The target is a DUF211 domain-containing protein from Ignicoccus, or possibly one domain of it.

Target sequence: MGKIKRLLLDTLKPLKGLSIIDIAKEIVDMEGLGRVTIKVDEMDVETVTLSIIVEGDDIDFEKLKAALEERGVVIHSIDEVTAEKE

Starting nanobody, numbered sequentially along the chain: QVQLAESGGGLVQAGGSLRLSCAASGRTSSLLKMGWFRQAPGKERDFVAGIILSGSLTYYADSVKGRFTITRDNYKNTLYLQMDSLKPEDTAVYYCKGLRKDSSGRDYYNVWGQGTLVTVSS

Predicted structure:
Amino acid sequence: MGKIKRLLLDTLKPLKGLSIIDIAKEIVDMEGLGRVTIKVDEMDVETVTLSIIVEGDDIDFEKLKAALEERGVVIHSIDEVTAEKE
Amino acid sequence: QVQLAESGGGLVQAGGSLRLSCAASGRTSSLLKMGWFRQAPGKERDFVAGIILSGSLTYYADSVKGRFTITRDNYKNTLYLQMDSLKPEDTAVYYCKGLRKDSSGRDYYNVWGQGTLVTVSS
């Protein structure tokens, strides 16, 4: 069974809350992750749209989703997935 | 297309409560977030409360936090705003807003309701 190495996530976050700098630092510390890149795509008076690239050895998507949601980041689509043979 | 229709506005005494409803119809699966804005006479339309739909994540303006609660009934495609401990300063026309993506998935569009008047008397 293959392992997920990279995800590109399209997300929304309220403007008020944890900064994207802090989110990147906290998320990258999760087991199995090695790099997190966050790009601000659009911003309005309520929310910001973020593109998030997560790279790791065997990404657990459900744990990642929960960790992002705890920090105010909601995934609305998975735009890119890279998998490799184990 | 998505259509939004507000209801539940009215006259209420300070300290009272009111519940607003926003019924969403049409291609509601294209909505990414919904929320409430308000506009007092002579003022700009101000953010009140919002919800990001896929995660049910709620967020509030500081002026209403702890007094207002936004909720959604997915079965009825209806957004609610429970307004408690109302103040004369809450008097405004309240608008429901939705953010949607078009069918191509590239462009974002705002959708607004017609508004419902809330008057809070002292």
């Amino acid at each position: 069974m293959g392992k997920i190495k990279r995800l590109l996530l399209d997300t929304l976050k309220p403007l008020k809350g944890l900064s994207i700098i802090d989110i990147a630092k906290e998320i990258v510390d999760m087991e199995g992750l090695g790099r997190v890149t966050i790009k601000v795509d659009e911003m309005d008076v309520e929310t910001v749209t973020l593109s998030i690239i997560v790279e790791g050895d065997d990404i657990d998507f459900e744990k990642l989703k929960a960790a992002l949601e705890e920090r105010g980041v909601v995934i609305h689509s998975i735009d890119e997935v890279t998998a490799e043979k184990e | 297309q998505v259509q939004l229709a507000e209801s539940g506005g009215g006259l209420v005494q300070a300290g009272g409560s009111l519940r607003l409803s926003c019924a969403a119809s049409g291609r509601t699966s294209s909505l990414l977030k919904m929320g409430w804005f308000r506009q007092a006479p002579g003022k700009e339309r101000d953010f009140v409360a919002g919800i990001i739909l896929s995660g049910s994540l709620t967020y509030y303006a500081d002026s209403v936090k702890g007094r207002f609660t936004i909720t959604r009934d997915n079965y009825k495609n209806t957004l609610y705003l429970q307004m408690d401990s109302l103040k004369p300063e809450d008097t405004a026309v309240y608008y429901c807003k939705g953010l949607r993506k078009d069918s191509s998935g590239r462009d974002y569009y705002n959708v607004w309701g017609q508004g419902t008047l809330v008057t809070v008397s002292s």

All structures and binding effects described here are computed, and none is measured.

The first design combines Y59N in CDR2 with Y108L in CDR3 and is predicted to destabilize the complex greatly. In the starting nanobody, which serves as the baseline, Tyr59 rests against target Pro14, Glu46 and Thr47 and hydrogen-bonds to Glu46. Tyr108 only grazes target Asp10, Glu42, Thr49 and His76. The mutant cannot be placed reliably on the target. Its more extensive contacts make Tyr59 the likelier source of the loss, but this pair does not separate the mutations.

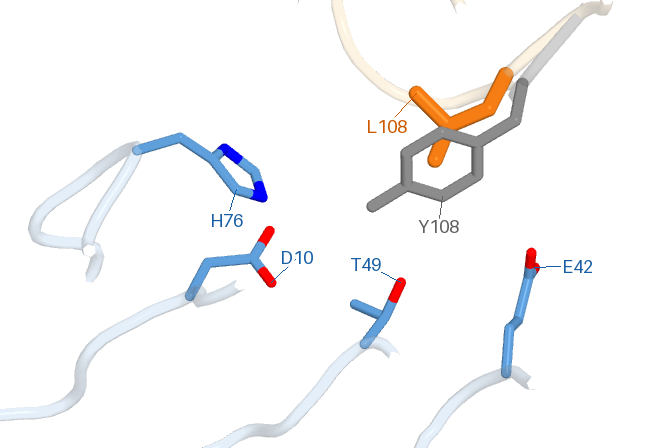
Y108L is shown near target Asp10, Glu42, Thr49 and His76, with the variant laid onto the baseline pose, the old side chain gray, the new one orange and target residues blue. Throughout, dashed lines are the polar contacts of just the one model drawn; the text counts only contacts that most of the models share.

Y59N alone also gives a large predicted loss. The binding mode is again uncertain, so the mutation at 108 is not needed for the damage. Asparagine can form hydrogen bonds, but it is probably too short to reach target Glu46 while covering Pro14 as the tyrosine ring does.

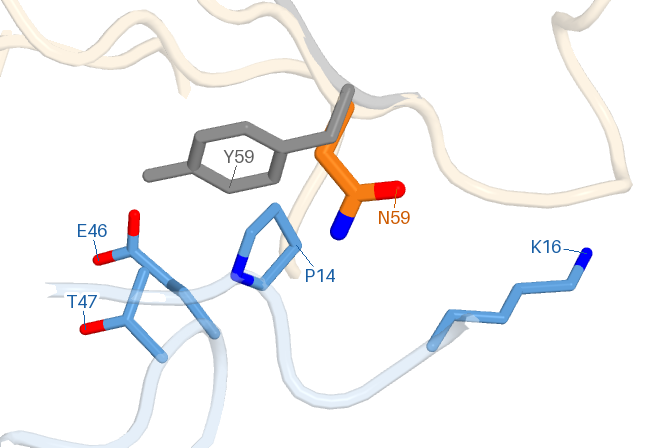
Y59N, laid onto the baseline pose, is shown with target Pro14, Lys16, Glu46 and Thr47.

Pairing K33S in CDR1 with G55D in CDR2 is expected to hurt considerably. Binder Lys33 forms salt bridges with target Asp44 and Glu46 and a hydrogen bond to Thr47, while Gly55 lies at the edge of contact with target Glu69 and Val74. No dependable pose emerges. Serine removes a positive charge from an acidic loop, and aspartate may add repulsion near Glu69, so either could be responsible.

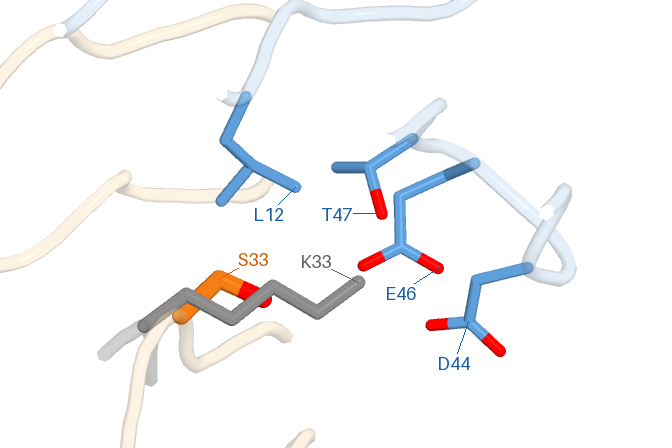
K33S is shown with target Leu12, Asp44, Glu46 and Thr47.

With Y59H, the predicted effect is strongly negative. Histidine keeps an aromatic ring, yet the nanobody's position on the target becomes uncertain. A smaller, more polar ring apparently cannot reproduce the way tyrosine covers target Pro14 and Thr47 and extends a hydroxyl to Glu46.

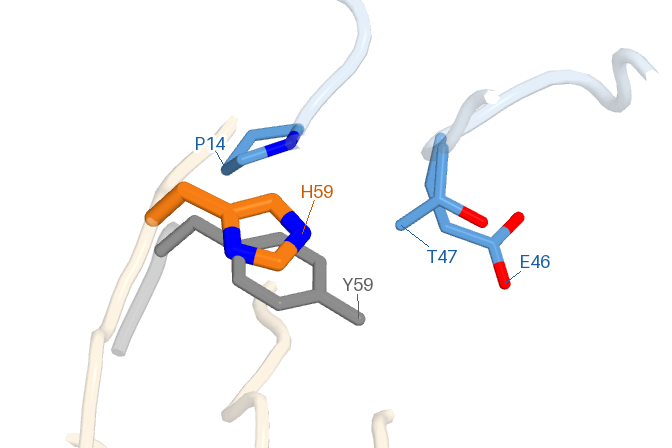
Y59H is shown with target Pro14, Glu46 and Thr47.

Y59L is inferior to the baseline by the score, though less so than the asparagine and histidine designs. It also lacks a trustworthy pose. Leucine may retain some nonpolar contact with target Pro14, which would explain the milder loss, but it cannot hydrogen-bond to Glu46. Tyr59 is retained.

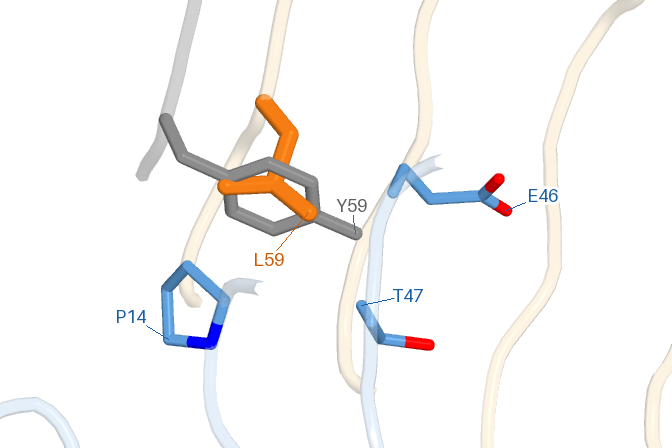
Y59L is shown beside target Pro14, Glu46 and Thr47.

The CDR1 mutation L32Y is predicted to destabilize the complex. Binder Leu32 sits against target His76. Tyrosine keeps that contact, adds a hydrogen bond to His76 and reaches Leu12, while binder Tyr108 settles against target Thr49. These added contacts do not explain the loss, and they show that a more extensive interface need not be a more favorable one.

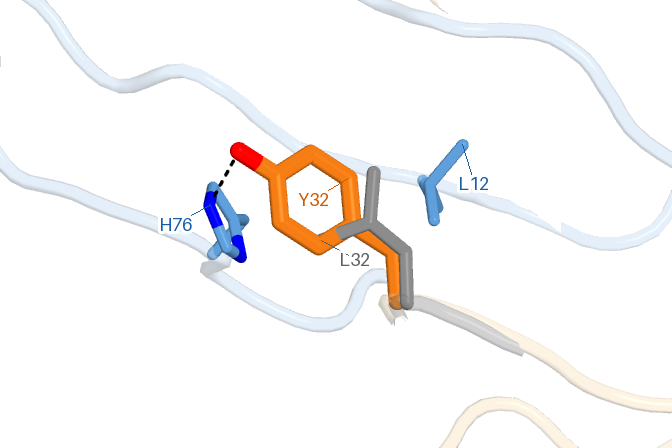
L32Y is shown with target Leu12 and His76.

K33Y produces a large predicted loss. Tyrosine cannot replace the salt bridges from binder Lys33 to target Asp44 and Glu46, and the complex is no longer modelled with confidence. Because this mutation stands alone, it ties the loss to position 33, where a flexible, positively charged side chain appears to suit the acidic loop much better than a neutral ring.

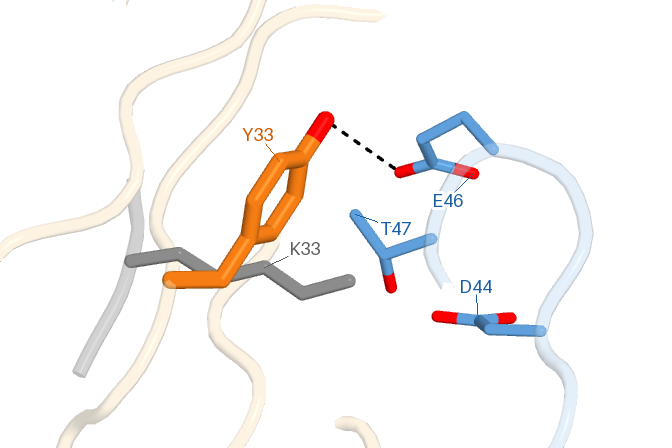
K33Y is shown with target Asp44, Glu46 and Thr47.

S54Y, in CDR2, is predicted to stabilize the complex. Binder Ser54 hydrogen-bonds to the backbone of target Ile75, and tyrosine exchanges that bond for contact with His76. Binder Tyr108 also comes to rest against target Thr49, although the same shift accompanies the unfavorable L32Y. The result suggests that contact with His76 is worth more here than the serine's hydrogen bond. This design becomes the baseline.

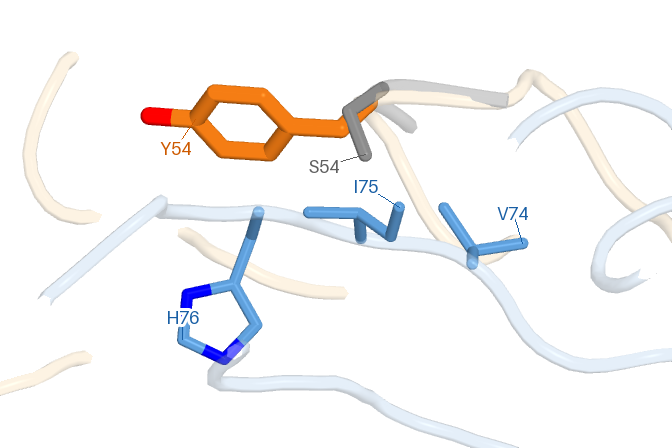
S54Y is shown with target Val74, Ile75 and His76.

L32S is expected to hurt substantially. Serine offers little of the nonpolar surface that binder Leu32 presents to target His76, and the resulting pose is unreliable. Taken with L32Y, this points to a preference for a medium-sized hydrophobic side chain at position 32.

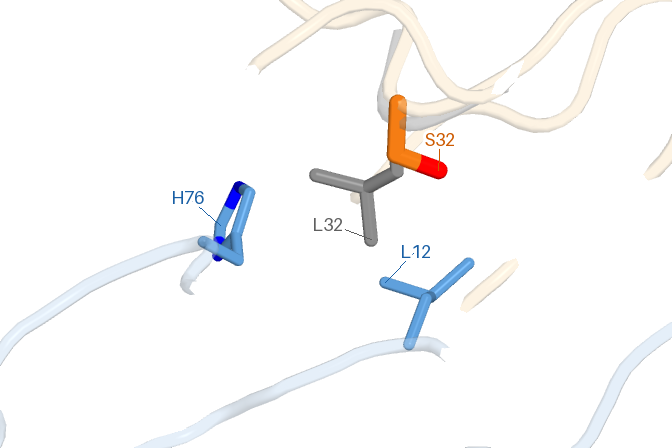
L32S is shown beside target Leu12 and His76.

For Y108R, the predicted effect is positive. In the baseline, binder Tyr108 lies against target Glu42 and Thr49. Arginine instead forms a salt bridge with Asp10 and a hydrogen bond to Thr49, so a long cationic side chain seems well matched to this acidic part of the target's strands. The gain comes even though binder Lys97 loses a salt bridge to target Asp44 and binder Lys101 loses contact with His76. Arg108 joins Tyr54 in the baseline.

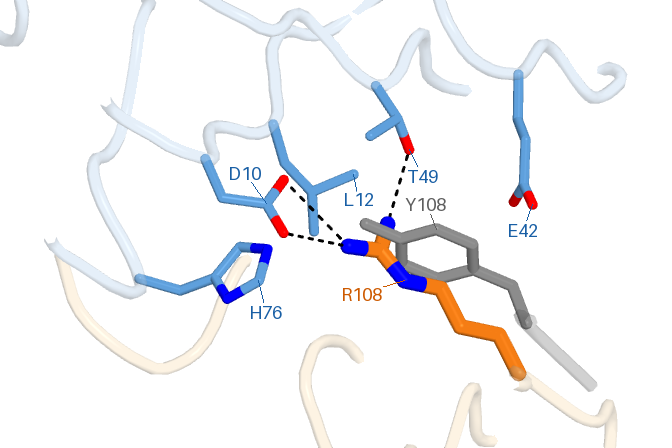
Y108R is shown with target Asp10, Leu12, Glu42, Thr49 and His76.

A design carrying K33E and the CDR2 mutation L57H is far inferior by the score. It has no well-defined binding mode. Glutamate at 33 reverses the charge facing target Asp44 and Glu46, probably turning attraction into repulsion. Histidine at 57 puts a polar ring where leucine contacts target Pro14, Gly72 and Val74. Both are plausible liabilities, and their contributions cannot be separated.

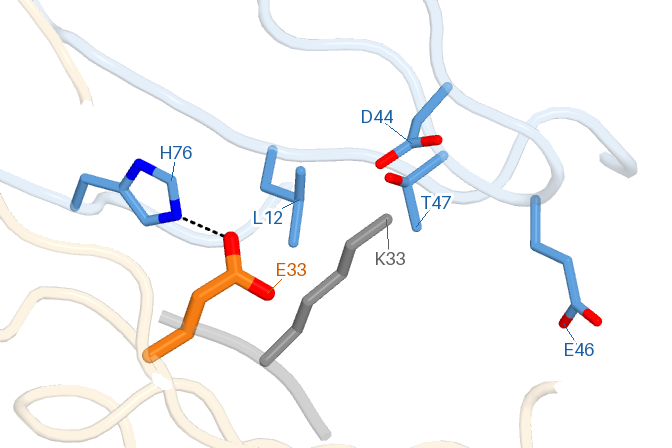
K33E is shown with target Leu12, Asp44, Glu46, Thr47 and His76.

Y54A together with D107N in CDR3 gives a predicted gain. Binder Ala54 still contacts target His76, so that contact does not require a ring. Neither aspartate nor asparagine at 107 touches the target consistently, but binder Lys97 recovers its salt bridge to target Asp44. Removing a negative charge may ease the approach to an acidic surface, although neither mutation is tested alone. Both are carried forward, giving a baseline with Ala54, Asn107 and Arg108.

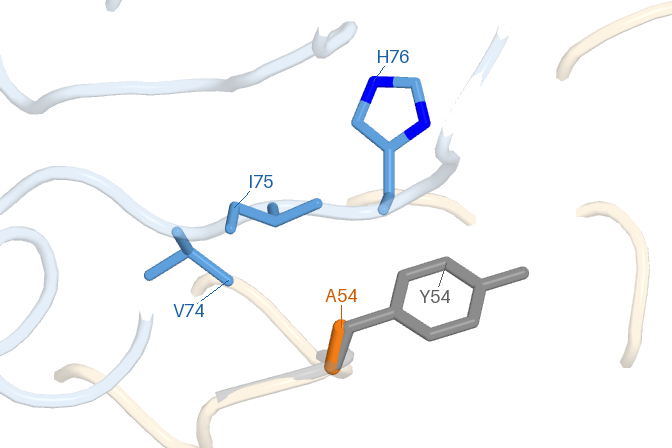
Y54A is shown with target Val74, Ile75 and His76.

Combining Y59N with K97R in CDR3 is predicted to destabilize the complex markedly. Binder Asn59 only brushes target Glu46, without the tyrosine's hydrogen bond or its contacts with Pro14 and Thr47. Arg97 keeps the salt bridge to Glu46 but not the one to Asp44. Binder Ile52 gains contact with target Thr47, while framework Phe37 loses contact with Glu46. The earlier result for Y59N alone could account for this loss, leaving the effect of K97R unresolved.

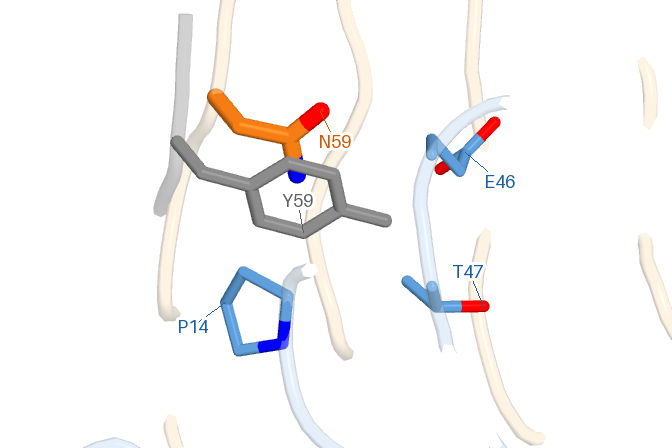
Y59N is shown with target Pro14, Glu46 and Thr47.

R108L is expected to hurt. The salt bridge from binder Arg108 to target Asp10 disappears, and leucine makes only marginal contact with Glu42 and Thr49. With both leucine and tyrosine less favorable than arginine, charge pairing appears more useful at this position than nonpolar bulk.

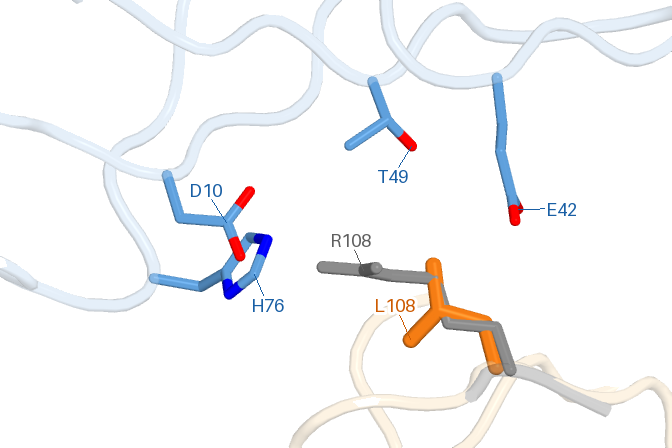
R108L is shown with target Asp10, Glu42, Thr49 and His76.

The predicted effect of L57R is strongly negative. Arginine preserves the contacts of binder Leu57 with target Pro14 and Gly72 and adds a hydrogen bond to the backbone of Glu69, but it no longer touches Val74. Binder Lys97 also loses its salt bridge to target Asp44. The new polar bond evidently does not compensate, which suggests that this small nonpolar patch is better served by a branched hydrophobic residue.

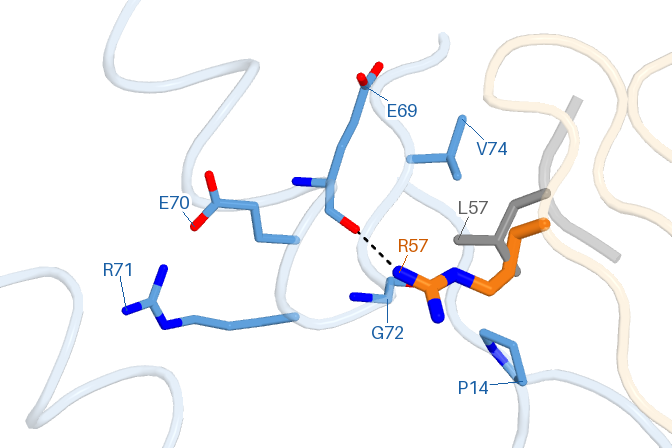
L57R is shown with target Pro14, Glu69, Glu70, Arg71, Gly72 and Val74.

S29F in CDR1, made with the reversion R108Y, gives a large predicted loss. Binder residue 29 has no persistent target contact as either serine or phenylalanine. Tyr108 hydrogen-bonds to target Asp10 and lies against Glu42 and Thr49, while binder Lys101 takes over the salt bridge to Asp10. Giving up Arg108 probably contributes, given the earlier gain from Y108R. The contacts do not explain the size of the loss, however, and an indirect effect of Phe29 remains possible.

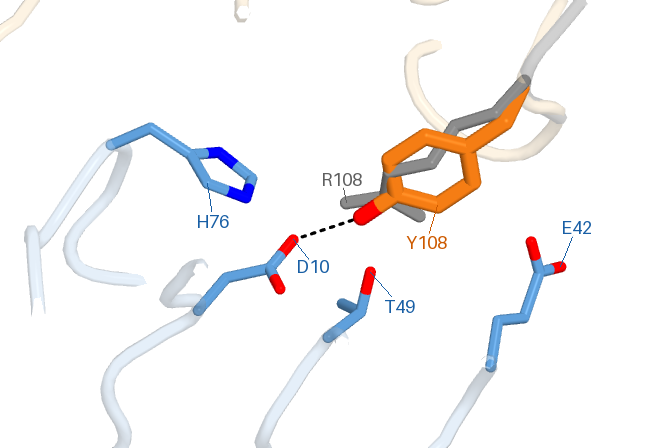
R108Y is shown with target Asp10, Glu42, Thr49 and His76.

The CDR2 mutation I52W is far inferior to the baseline by the score. Binder Ile52 nestles among target Leu12, Lys13, Pro14 and Val74, whereas the tryptophan design cannot be positioned with any certainty. The rigid indole is probably too large for a site that isoleucine already fills.

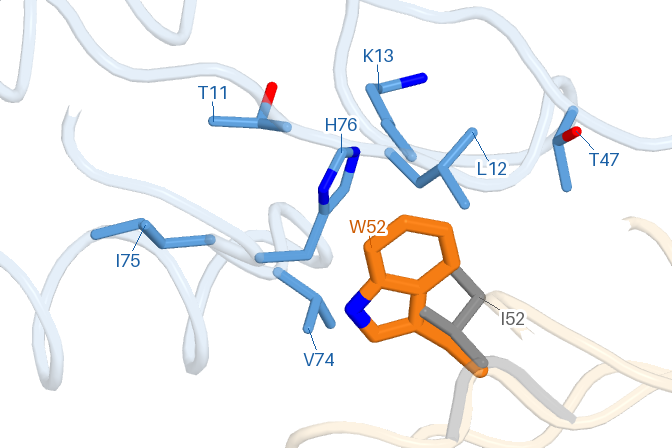
I52W, laid onto the baseline pose, is shown with target Thr11, Leu12, Lys13, Thr47, Val74, Ile75 and His76.

G55L with R108H is expected to hurt considerably. The modelled binding mode is unreliable. Leucine adds bulk where binder Gly55 just skirts target Glu69 and Val74, and it may also restrict the CDR2 backbone. Histidine is shorter than arginine and mostly neutral, making it a poor replacement in the salt bridge to target Asp10. The loss cannot be assigned to either mutation alone.

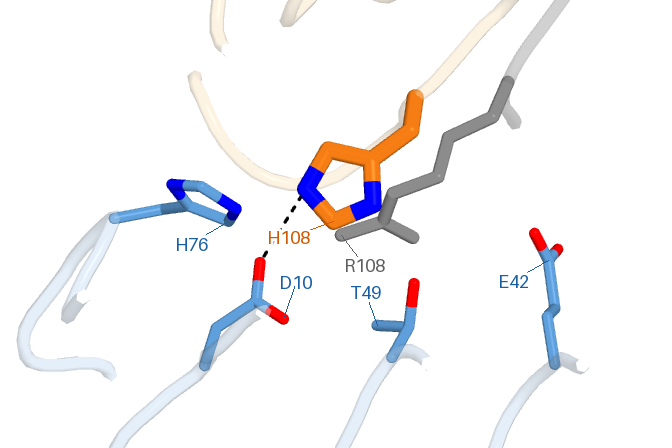
R108H is shown with target Asp10, Glu42, Thr49 and His76.

The best design overall carries S54A, D107N and Y108R relative to the starting nanobody. It is far superior to the start by the score, and its interface is predicted with confidence.

Final sequence: QVQLAESGGGLVQAGGSLRLSCAASGRTSSLLKMGWFRQAPGKERDFVAGIILAGSLTYYADSVKGRFTITRDNYKNTLYLQMDSLKPEDTAVYYCKGLRKDSSGRNRYNVWGQGTLVTVSS

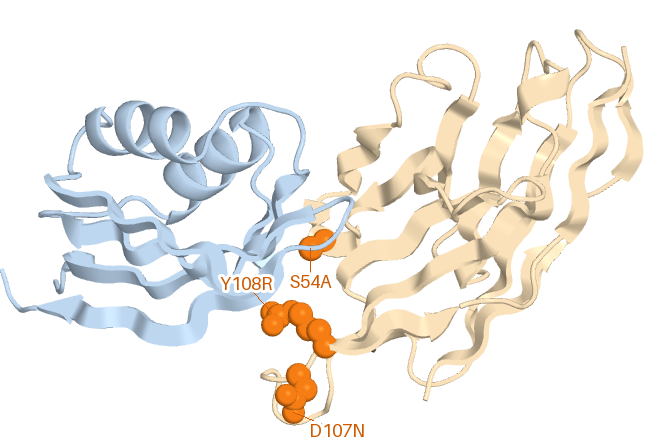
The whole final complex is shown with the target in pale blue, the binder in pale orange and the side chains that differ from the start as orange spheres.

Against this target, the predictions favor positive charge placed opposite the acidic residues. Binder Lys33 and Lys97 pair with target Asp44 and Glu46, and Arg108 pairs with Asp10. Target Glu46 is a focus of the interface, also receiving a hydrogen bond from binder Tyr59 and contacts from framework Phe37 and Phe47. Tyrosine is preferred at 59 over every replacement tried, probably because it combines that bond with coverage of Pro14 and Thr47. Binder Asp62 supplies an opposite charge pair with target Lys16, although it, Phe37 and Phe47 are never mutated.

The nonpolar contacts appear to need aliphatic side chains of moderate size: binder Ile52 against target Leu12, Pro14 and Val74, Leu57 against Pro14, Gly72 and Val74, and Leu32 against His76. Position 54 is more tolerant, with either tyrosine or alanine contacting His76, and alanine is favored when paired with neutral Asn107.

The predictions argue against removing the positive charge at 33 or 108, replacing Tyr59, enlarging Ile52, making Leu32 small or aromatic, and putting arginine at 57. Gly55 is best kept as a precaution, since its replacements appear only in unfavorable pairs. An added hydrogen bond, as with Tyr32 or Arg57, is not in itself enough for a predicted gain.